Mutating a minibinder against a bacterial nucleotidyltransferase domain protein

Target, a bacterial polymerase beta nucleotidyltransferase domain-containing protein: MRFLKERLPISFLRLTLVKQWKMLSGWWNLLKTLSDRPEVNRLERFLHALVDRHSEELEFVVLFGSMARGNWSRGSDYDLLIGLRDEDDKRLIDRMAEFSPPADMDVEVFPYDRGEWQRMFREYHPLLLEALEYGVVLWDQGAFADMRETFRQWRESGRVQPWRSGWKIADSAA

Starting minibinder, 66 residues: MAEALRRQRGPFPPTTPAERERARRTMAWARRRLRRARRRGDALDVAILSEVIALLEAYPEVTEPR

Modelled complex:
Amino acid sequence: MRFLKERLPISFLRLTLVKQWKMLSGWWNLLKTLSDRPEVNRLERFLHALVDRHSEELEFVVLFGSMARGNWSRGSDYDLLIGLRDEDDKRLIDRMAEFSPPADMDVEVFPYDRGEWQRMFREYHPLLLEALEYGVVLWDQGAFADMRETFRQWRESGRVQPWRSGWKIADSAA
Amino acid sequence: MAEALRRQRGPFPPTTPAERERARRTMAWARRRLRRARRRGDALDVAILSEVIALLEAYPEVTEPR
Repeated sequence: MRFLKERLPISFLRLTLVKQWKMLSGWWNLLKTLSDRPEVNRLERFLHALVDRHSEELEFVVLFGSMARGNWSRGSDYDLLIGLRDEDDKRLIDRMAEFSPPADMDVEVFPYDRGEWQRMFREYHPLLLEALEYGVVLWDQGAFADMRETFRQWRESGRVQPWRSGWKIADSAA
Repeated sequence: MAEALRRQRGPFPPTTPAERERARRTMAWARRRLRRARRRGDALDVAILSEVIALLEAYPEVTEPR
């Protein structure tokens, strides 16, 4: 990987990070996939701020729920699954406060530390299965893609399959 | 849970009005969304929001009497 180490003013560094994020993390996919969603430009600005503030903590950010599926309605939220790189043992409500946008945005965050989202994966947690099946990946350092590959194998083998409005698990550990 | 409670033992600061208001808003949102999910028969949303509500109900910002 080639990159310049020359320092620019802070404003240029933020523009550079935004451009890099756009090229690497799928900003183009956000615009292409979600272009008809309400207030998508506000979501985009929030995501830039989120990544700028937390880039060293974030393992993945994935849109799930009705906005990801395309069956949204008036008043639907953007639901963001946020996976952290490390364990921090904070309460969910404290992480929600740390990662949430300003109160006037219809964005809900579900921020889990590494131990939590790893356990959710092992235990077939419905939020994570939803994100693995229908999610729009907005940021990923690799862990979500790895889980998605395993999840694809589970789908092919019939270990996990859609059932009514949820999931059916055919695993002795489940 | 016993390990989490250890950090809360002793003379911890009381909850603040801002923390309690945040908890009230979060709980109201979760309960509204749960009611809608139940009406739609959305089993997935029911499971997610029930878990969120159960976690919130254990927090001092929600459980402390007035």

The site on the target includes hydrophobic side chains (I93, M96, F110, L127), an acidic patch (D77, D79, E108) and a loop bearing R91. The binder faces it with two helices and their flanking loops. All structures and binding effects here come from computational prediction, not from experiment. Each trial mutates the template, meaning the best binder so far, and residues belong to the binder unless assigned to the target.

1. A23, in helix 1, grazes target I93. Is it true that A23L would leave binding unaffected? Result: No, predicted binding drops sharply. The variant cannot be placed reliably on the target, perhaps because leucine needs more room than this position offers.

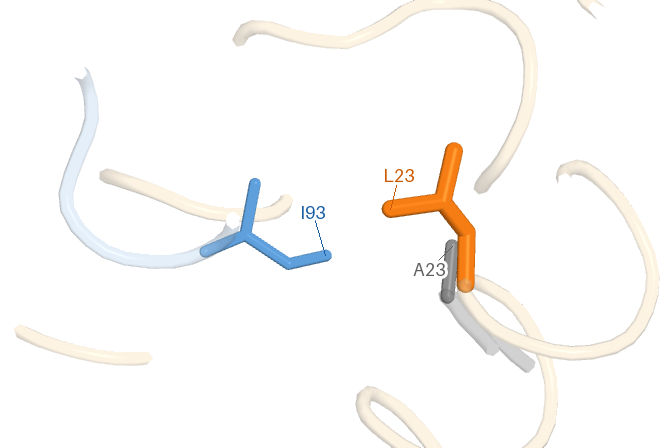
A23L laid onto the template's pose beside target I93, with the old side chain gray, the new one orange and target residues blue. In every panel, a dashed line is a polar contact in that particular model; the description keeps to bonds found in a majority of the models.

2. L56, in helix 2, rests against target I93. Does L56F make a better, worse or equivalent binder? Result: A far worse one, by prediction. No dependable binding mode emerges, which suggests that a rigid aromatic ring is too bulky here.

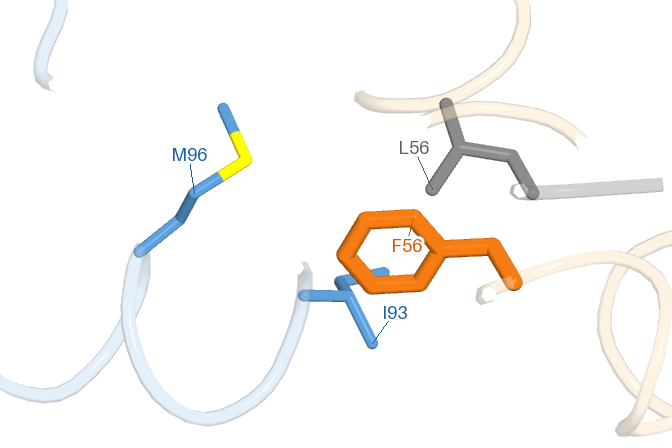
L56F laid onto the template's pose, with target I93 and M96.

3. W29 lies against target E108, V46 has no stable contact, and Y59 touches target R91 and I93 while hydrogen bonding to the target's L92 backbone. Is W29R/V46A/Y59N a stronger binder than the template? Result: No, it is predicted to be much weaker. Its placement is uncertain. Losing the tyrosine's packing may contribute, but the three effects cannot be separated.

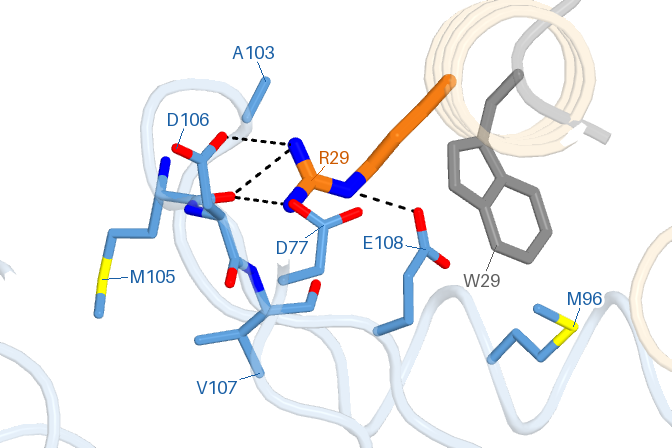
W29R with target residues including D77, M105, V107 and E108.

4. R22 forms a salt bridge with target D94, touches target A97 and sits near the like charge of target R91. T26 skims target M96, and R36 has no regular partner. How does R22I/T26L/R36Y compare with the template? Result: It probably underperforms by a wide margin. No reliable complex is found. The lost salt bridge and extra bulk at position 26 are both possible causes.

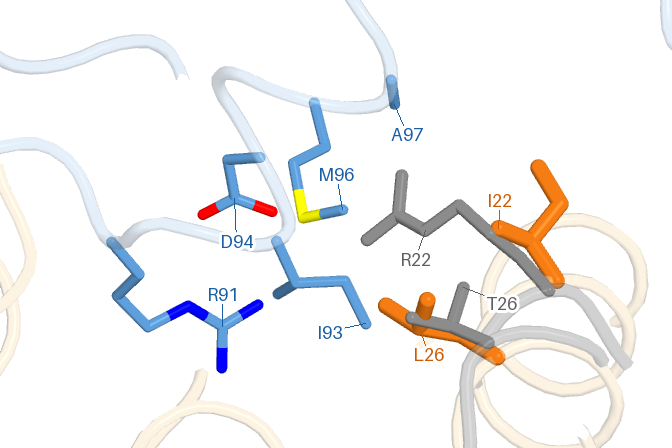
R22I and T26L laid onto the template's pose, with target R91, I93, D94, M96 and A97.

5. A43, in helix 2, lightly touches target S165. Does A43E retain less affinity than the template? Result: No, it is predicted to hold more, and it becomes the template. E43 brushes target R164 and S165. Attraction to the arginine may help, though such faint contacts do not fully explain the gain.

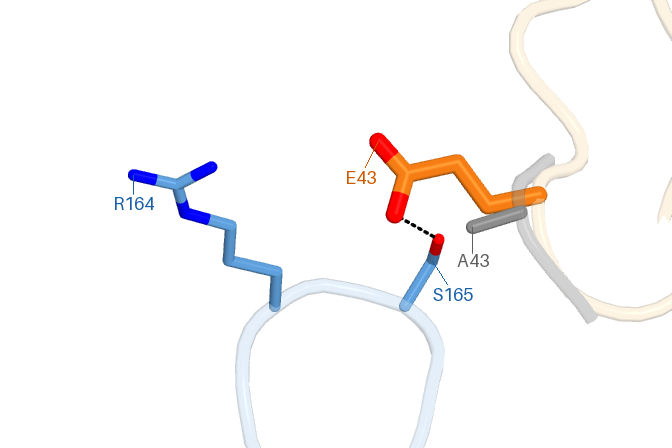
A43E with target R164 and S165.

6. In the N-terminal loop, A4 and R9 just reach target R119 and D89, respectively, while Y59 engages target R91, L92 and I93. Would A4Y/R9T/Y59E leave binding unaffected? Result: No, computed binding falls steeply, and the binder has no well-defined position. Both variants that replace Y59 fare badly, hinting that its ring matters, although neither changes it alone.

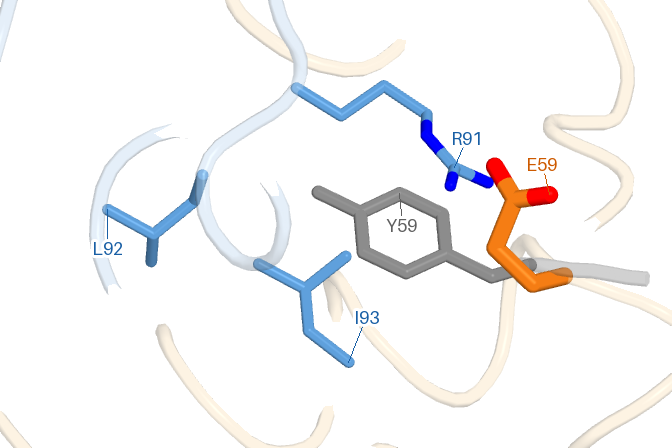
Y59E laid onto the template's pose, with target R91, L92 and I93.

7. E61, in the C-terminal loop, forms a salt bridge with target R91 near the like charge of target D94. Is E61P better, worse or equivalent? Result: Much worse in the prediction, with no trustworthy pose. Proline removes the charge and restricts the backbone, which this template apparently cannot compensate for.

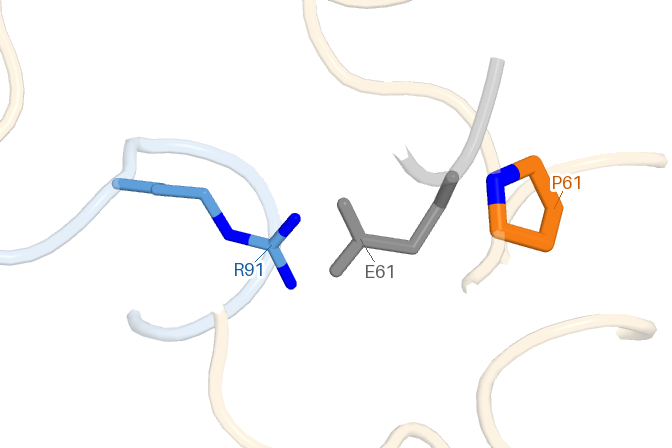
E61P with target R91.

8. W29, in helix 1, presses against target E108 and hydrogen bonds to it. Is W29R alone a stronger binder than the template? Result: No, it is modelled as far weaker. R29 and R36 gain salt bridges to target E108 and D77, respectively, while R22 loses its bridge to target D94. These contacts do not explain so large a drop, a reminder that an attractive charge pair guarantees little.

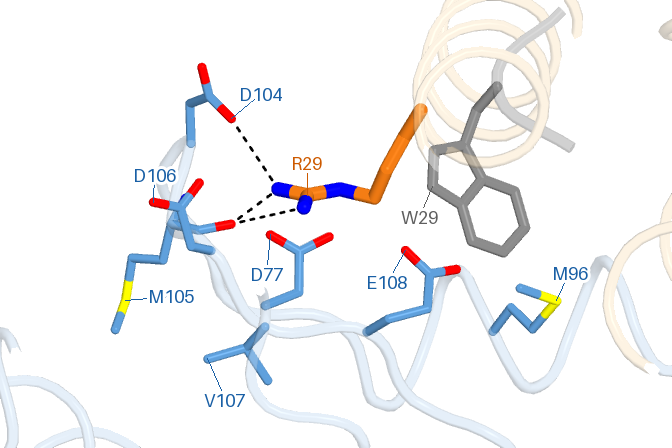
W29R with target D77, M96 and D104 through E108.

9. W29 contacts target E108, E61 pairs with target R91, and D45, in helix 2, has no lasting contact. How does W29R/D45K/E61P compare with the template? Result: It probably outperforms the template, and all three mutations are carried forward. K45 forms a salt bridge with target D79. R29 pairs with target E108 and hydrogen bonds to the backbone of target M105 and V107, and P61 leans on target R91. The pose shifts, bringing Q8 onto target L92 and E116 while R22 loses its main contacts. W29R and E61P each hurt this same template alone, so the gain seems to depend on the combination, plausibly because reversing the charge at position 45 lets the binder settle differently against the acidic patch.

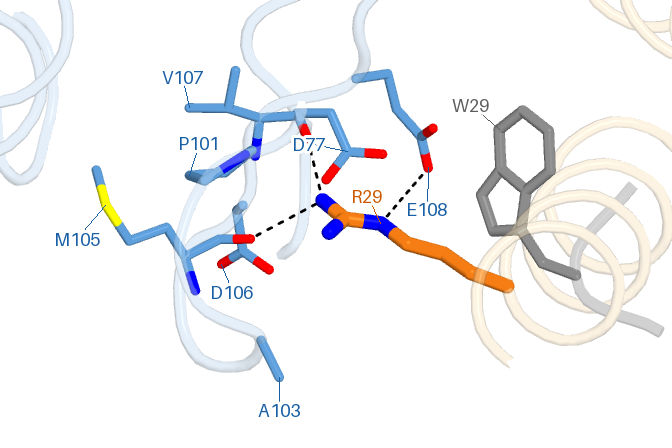
W29R with target residues including D77, M105, V107 and E108.

10. L56 now sits against target L92 and I93. Does L56A retain less affinity than the template? Result: No, its predicted affinity is far higher, and it becomes the template. A56 still meets target I93, while T26 gains packing against target A97 and K45 against target D79. A small side chain may let the helices seat more closely, consistent with the poor showing of phenylalanine here.

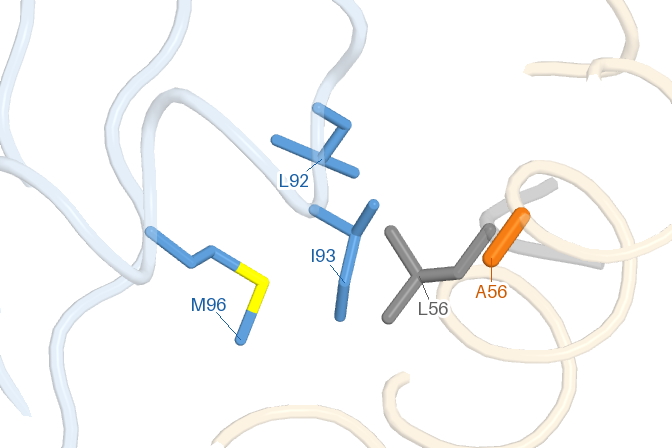
L56A with target L92, I93 and M96.

11. R6 grazes target R119, P13 rests on target D89, and A23 skirts target R91, I93, D94 and A97. Is it true that R6S/P13K/A23D would leave binding unaffected? Result: No, binding is expected to drop. D23 pairs with target R91 but also approaches the negative target D94. S6 and K13 find no stable partners, and F12 lets go of target D89, K90 and R91. Repulsion, a loosened loop or both could be responsible.

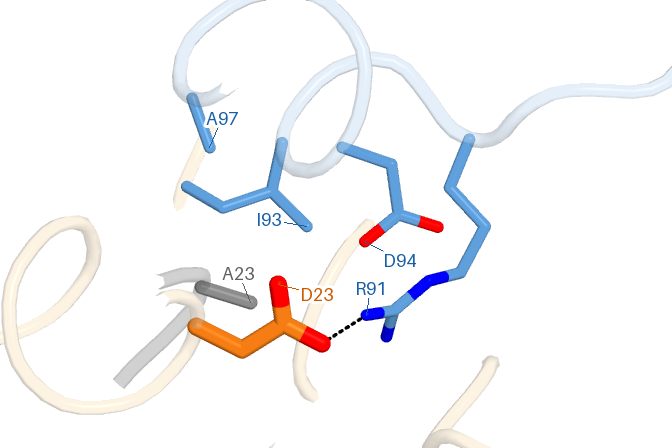
A23D with target R91, I93, D94 and A97.

12. R7 just reaches target R119, R9 has no consistent contact, and R22 now only brushes target A97. Is R7Q/R9N/R22F better, worse or equivalent? Result: A worse binder, as modelled. F22 settles against target A97, while Q7 and N9 stay unengaged. The contacts offer no clear cause, though removing three positive charges may lessen attraction to a largely acidic site.

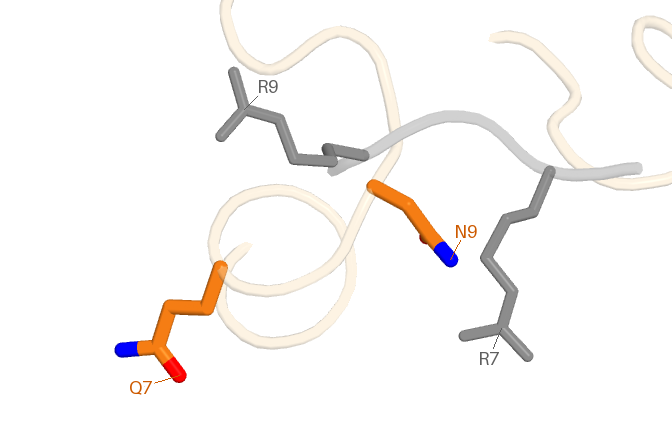
R7Q and R9N, with the template laid onto the new pose and no target residue near enough to draw.

13. R36, in helix 1, hydrogen bonds to the backbone of target G75 and pairs with target D77. Is R36K a stronger binder than the template? Result: No, it is predicted to be about equivalent, and the template stays. Lysine keeps both interactions, so positive charge seems to matter more than arginine's shape.

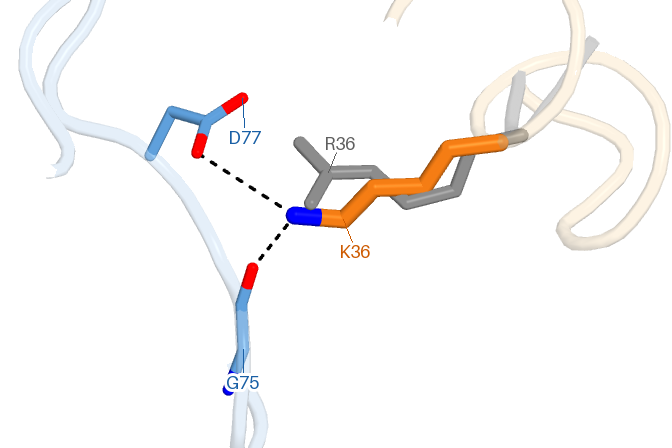
R36K with target G75 and D77.

14. E51, in helix 2, lies against target H125 and hydrogen bonds to it. How does E51S compare with the template? Result: It probably matches the template and is not kept. S51 loses those contacts, while L5 gains packing against target M120 and H125. Either the glutamate contributes little or the leucine makes up for it.

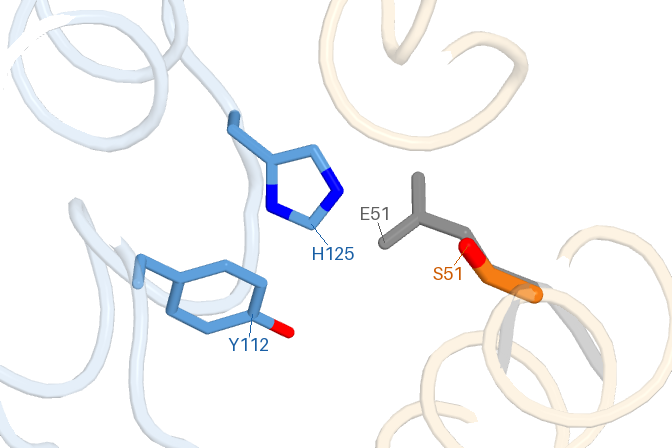
E51S with target Y112 and H125.

15. F12 covers target D89, K90 and R91, T26 nestles among target I93, M96 and A97, and A56 meets target I93. Does F12I/T26V/A56V retain less affinity than the template? Result: Yes, its computed affinity is lower. I12 disengages and K45 loses its packing against target D79, while both valines keep their predecessors' partners. The missing ring or renewed bulk at position 56 may be the cost, but neither is isolated.

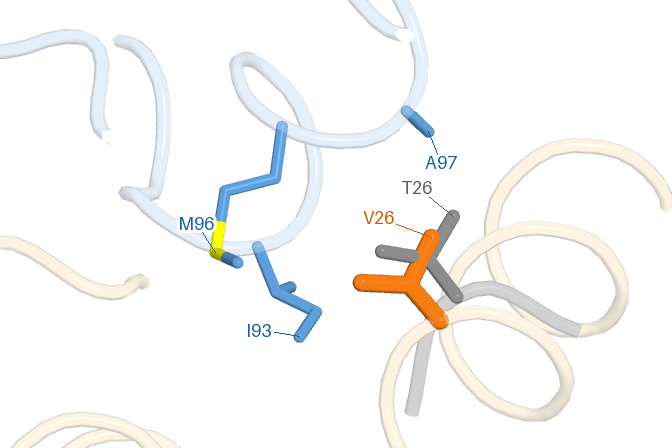
T26V with target I93, M96 and A97.

16. E3, near the N terminus, skims target E123 and H125. Would E3Q leave binding unaffected? Result: Yes, predicted binding is essentially unchanged, and the template stays. Q3 makes only glancing contact with target E123 through P126, so charge at this peripheral position appears unimportant.

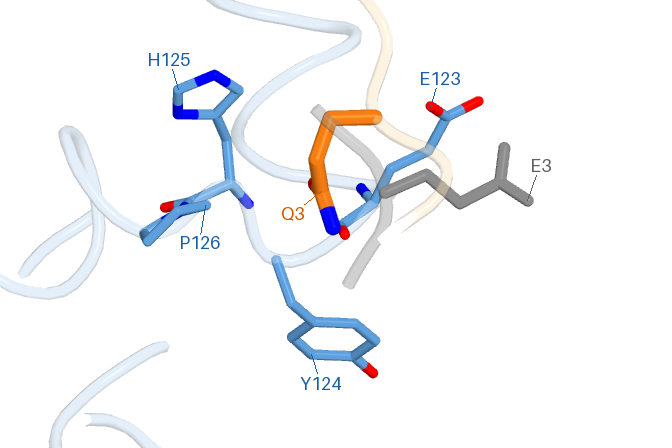
E3Q with target E123, Y124, H125 and P126.

17. T26, in helix 1, fits against target I93, M96 and A97. Is T26F better, worse or equivalent? Result: Worse, according to the prediction. F26 keeps those partners and also reaches target S100. Despite the added contact, the large ring may fit awkwardly against the target's helix.

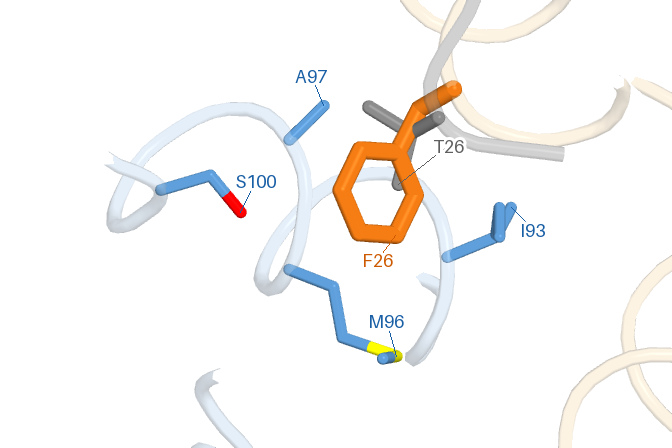
T26F with target I93, M96, A97 and S100.

18. R33, in helix 1, forms salt bridges with target D77, D106 and E108 and lies along that glutamate. Is R33L a stronger binder than the template? Result: No, it is computed to be roughly equivalent and is not adopted. L33 keeps only the packing against target E108. The bridges may be dispensable because R29, R36 and K45 still face the acidic patch.

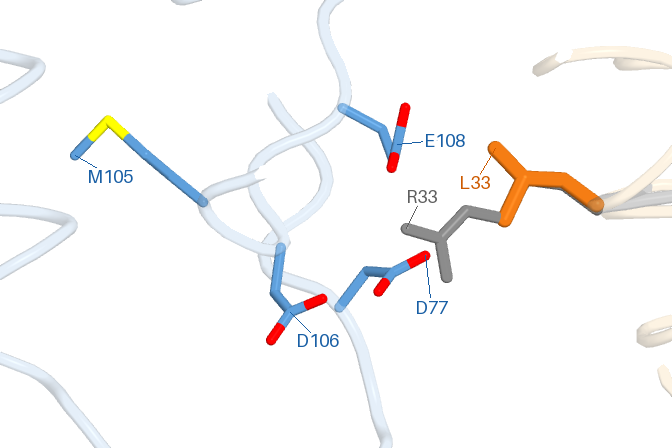
R33L with target D77, M105, D106 and E108.

The best design overall is that of trial 10, which carries W29R/A43E/D45K/L56A/E61P and is predicted to bind far better than the start.

Final sequence: MAEALRRQRGPFPPTTPAERERARRTMARARRRLRRARRRGDELKVAILSEVIALAEAYPPVTEPR

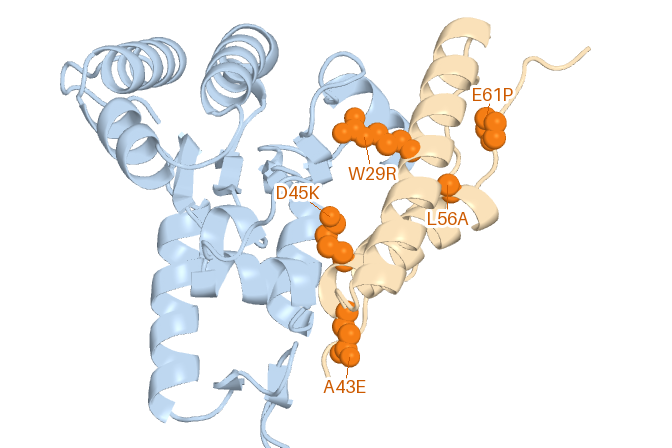
The final complex, with the target pale blue, the binder pale orange and side chains that differ from the start as orange spheres.

The predictions favor a closely fitting hydrophobic center. L44, I48, L49 and V52, none of them varied here, together cover target F64, M96, F110, P126 and L127. Beside target I93, small side chains are preferred: alanine at 56 and 23, and threonine at 26. Toward the acidic patch, the predictions favor positive residues at 29, 45 and 36, with either arginine or lysine at 36. Glutamate suits position 43, near target R164 and S165. Around the target's R91 loop, the interface rests on hydrogen bonds from Q8 and the rings of F12, P13, Y59 and P61.

Positions 3, 33 and 51 tolerate the replacements tried. The predictions disfavor added bulk at 23, 26 or 56, and W29R or E61P introduced alone. Less certainly, since these changes came with others, they also disfavor removing the rings at 12, 13 and 59 or stripping several arginines at once.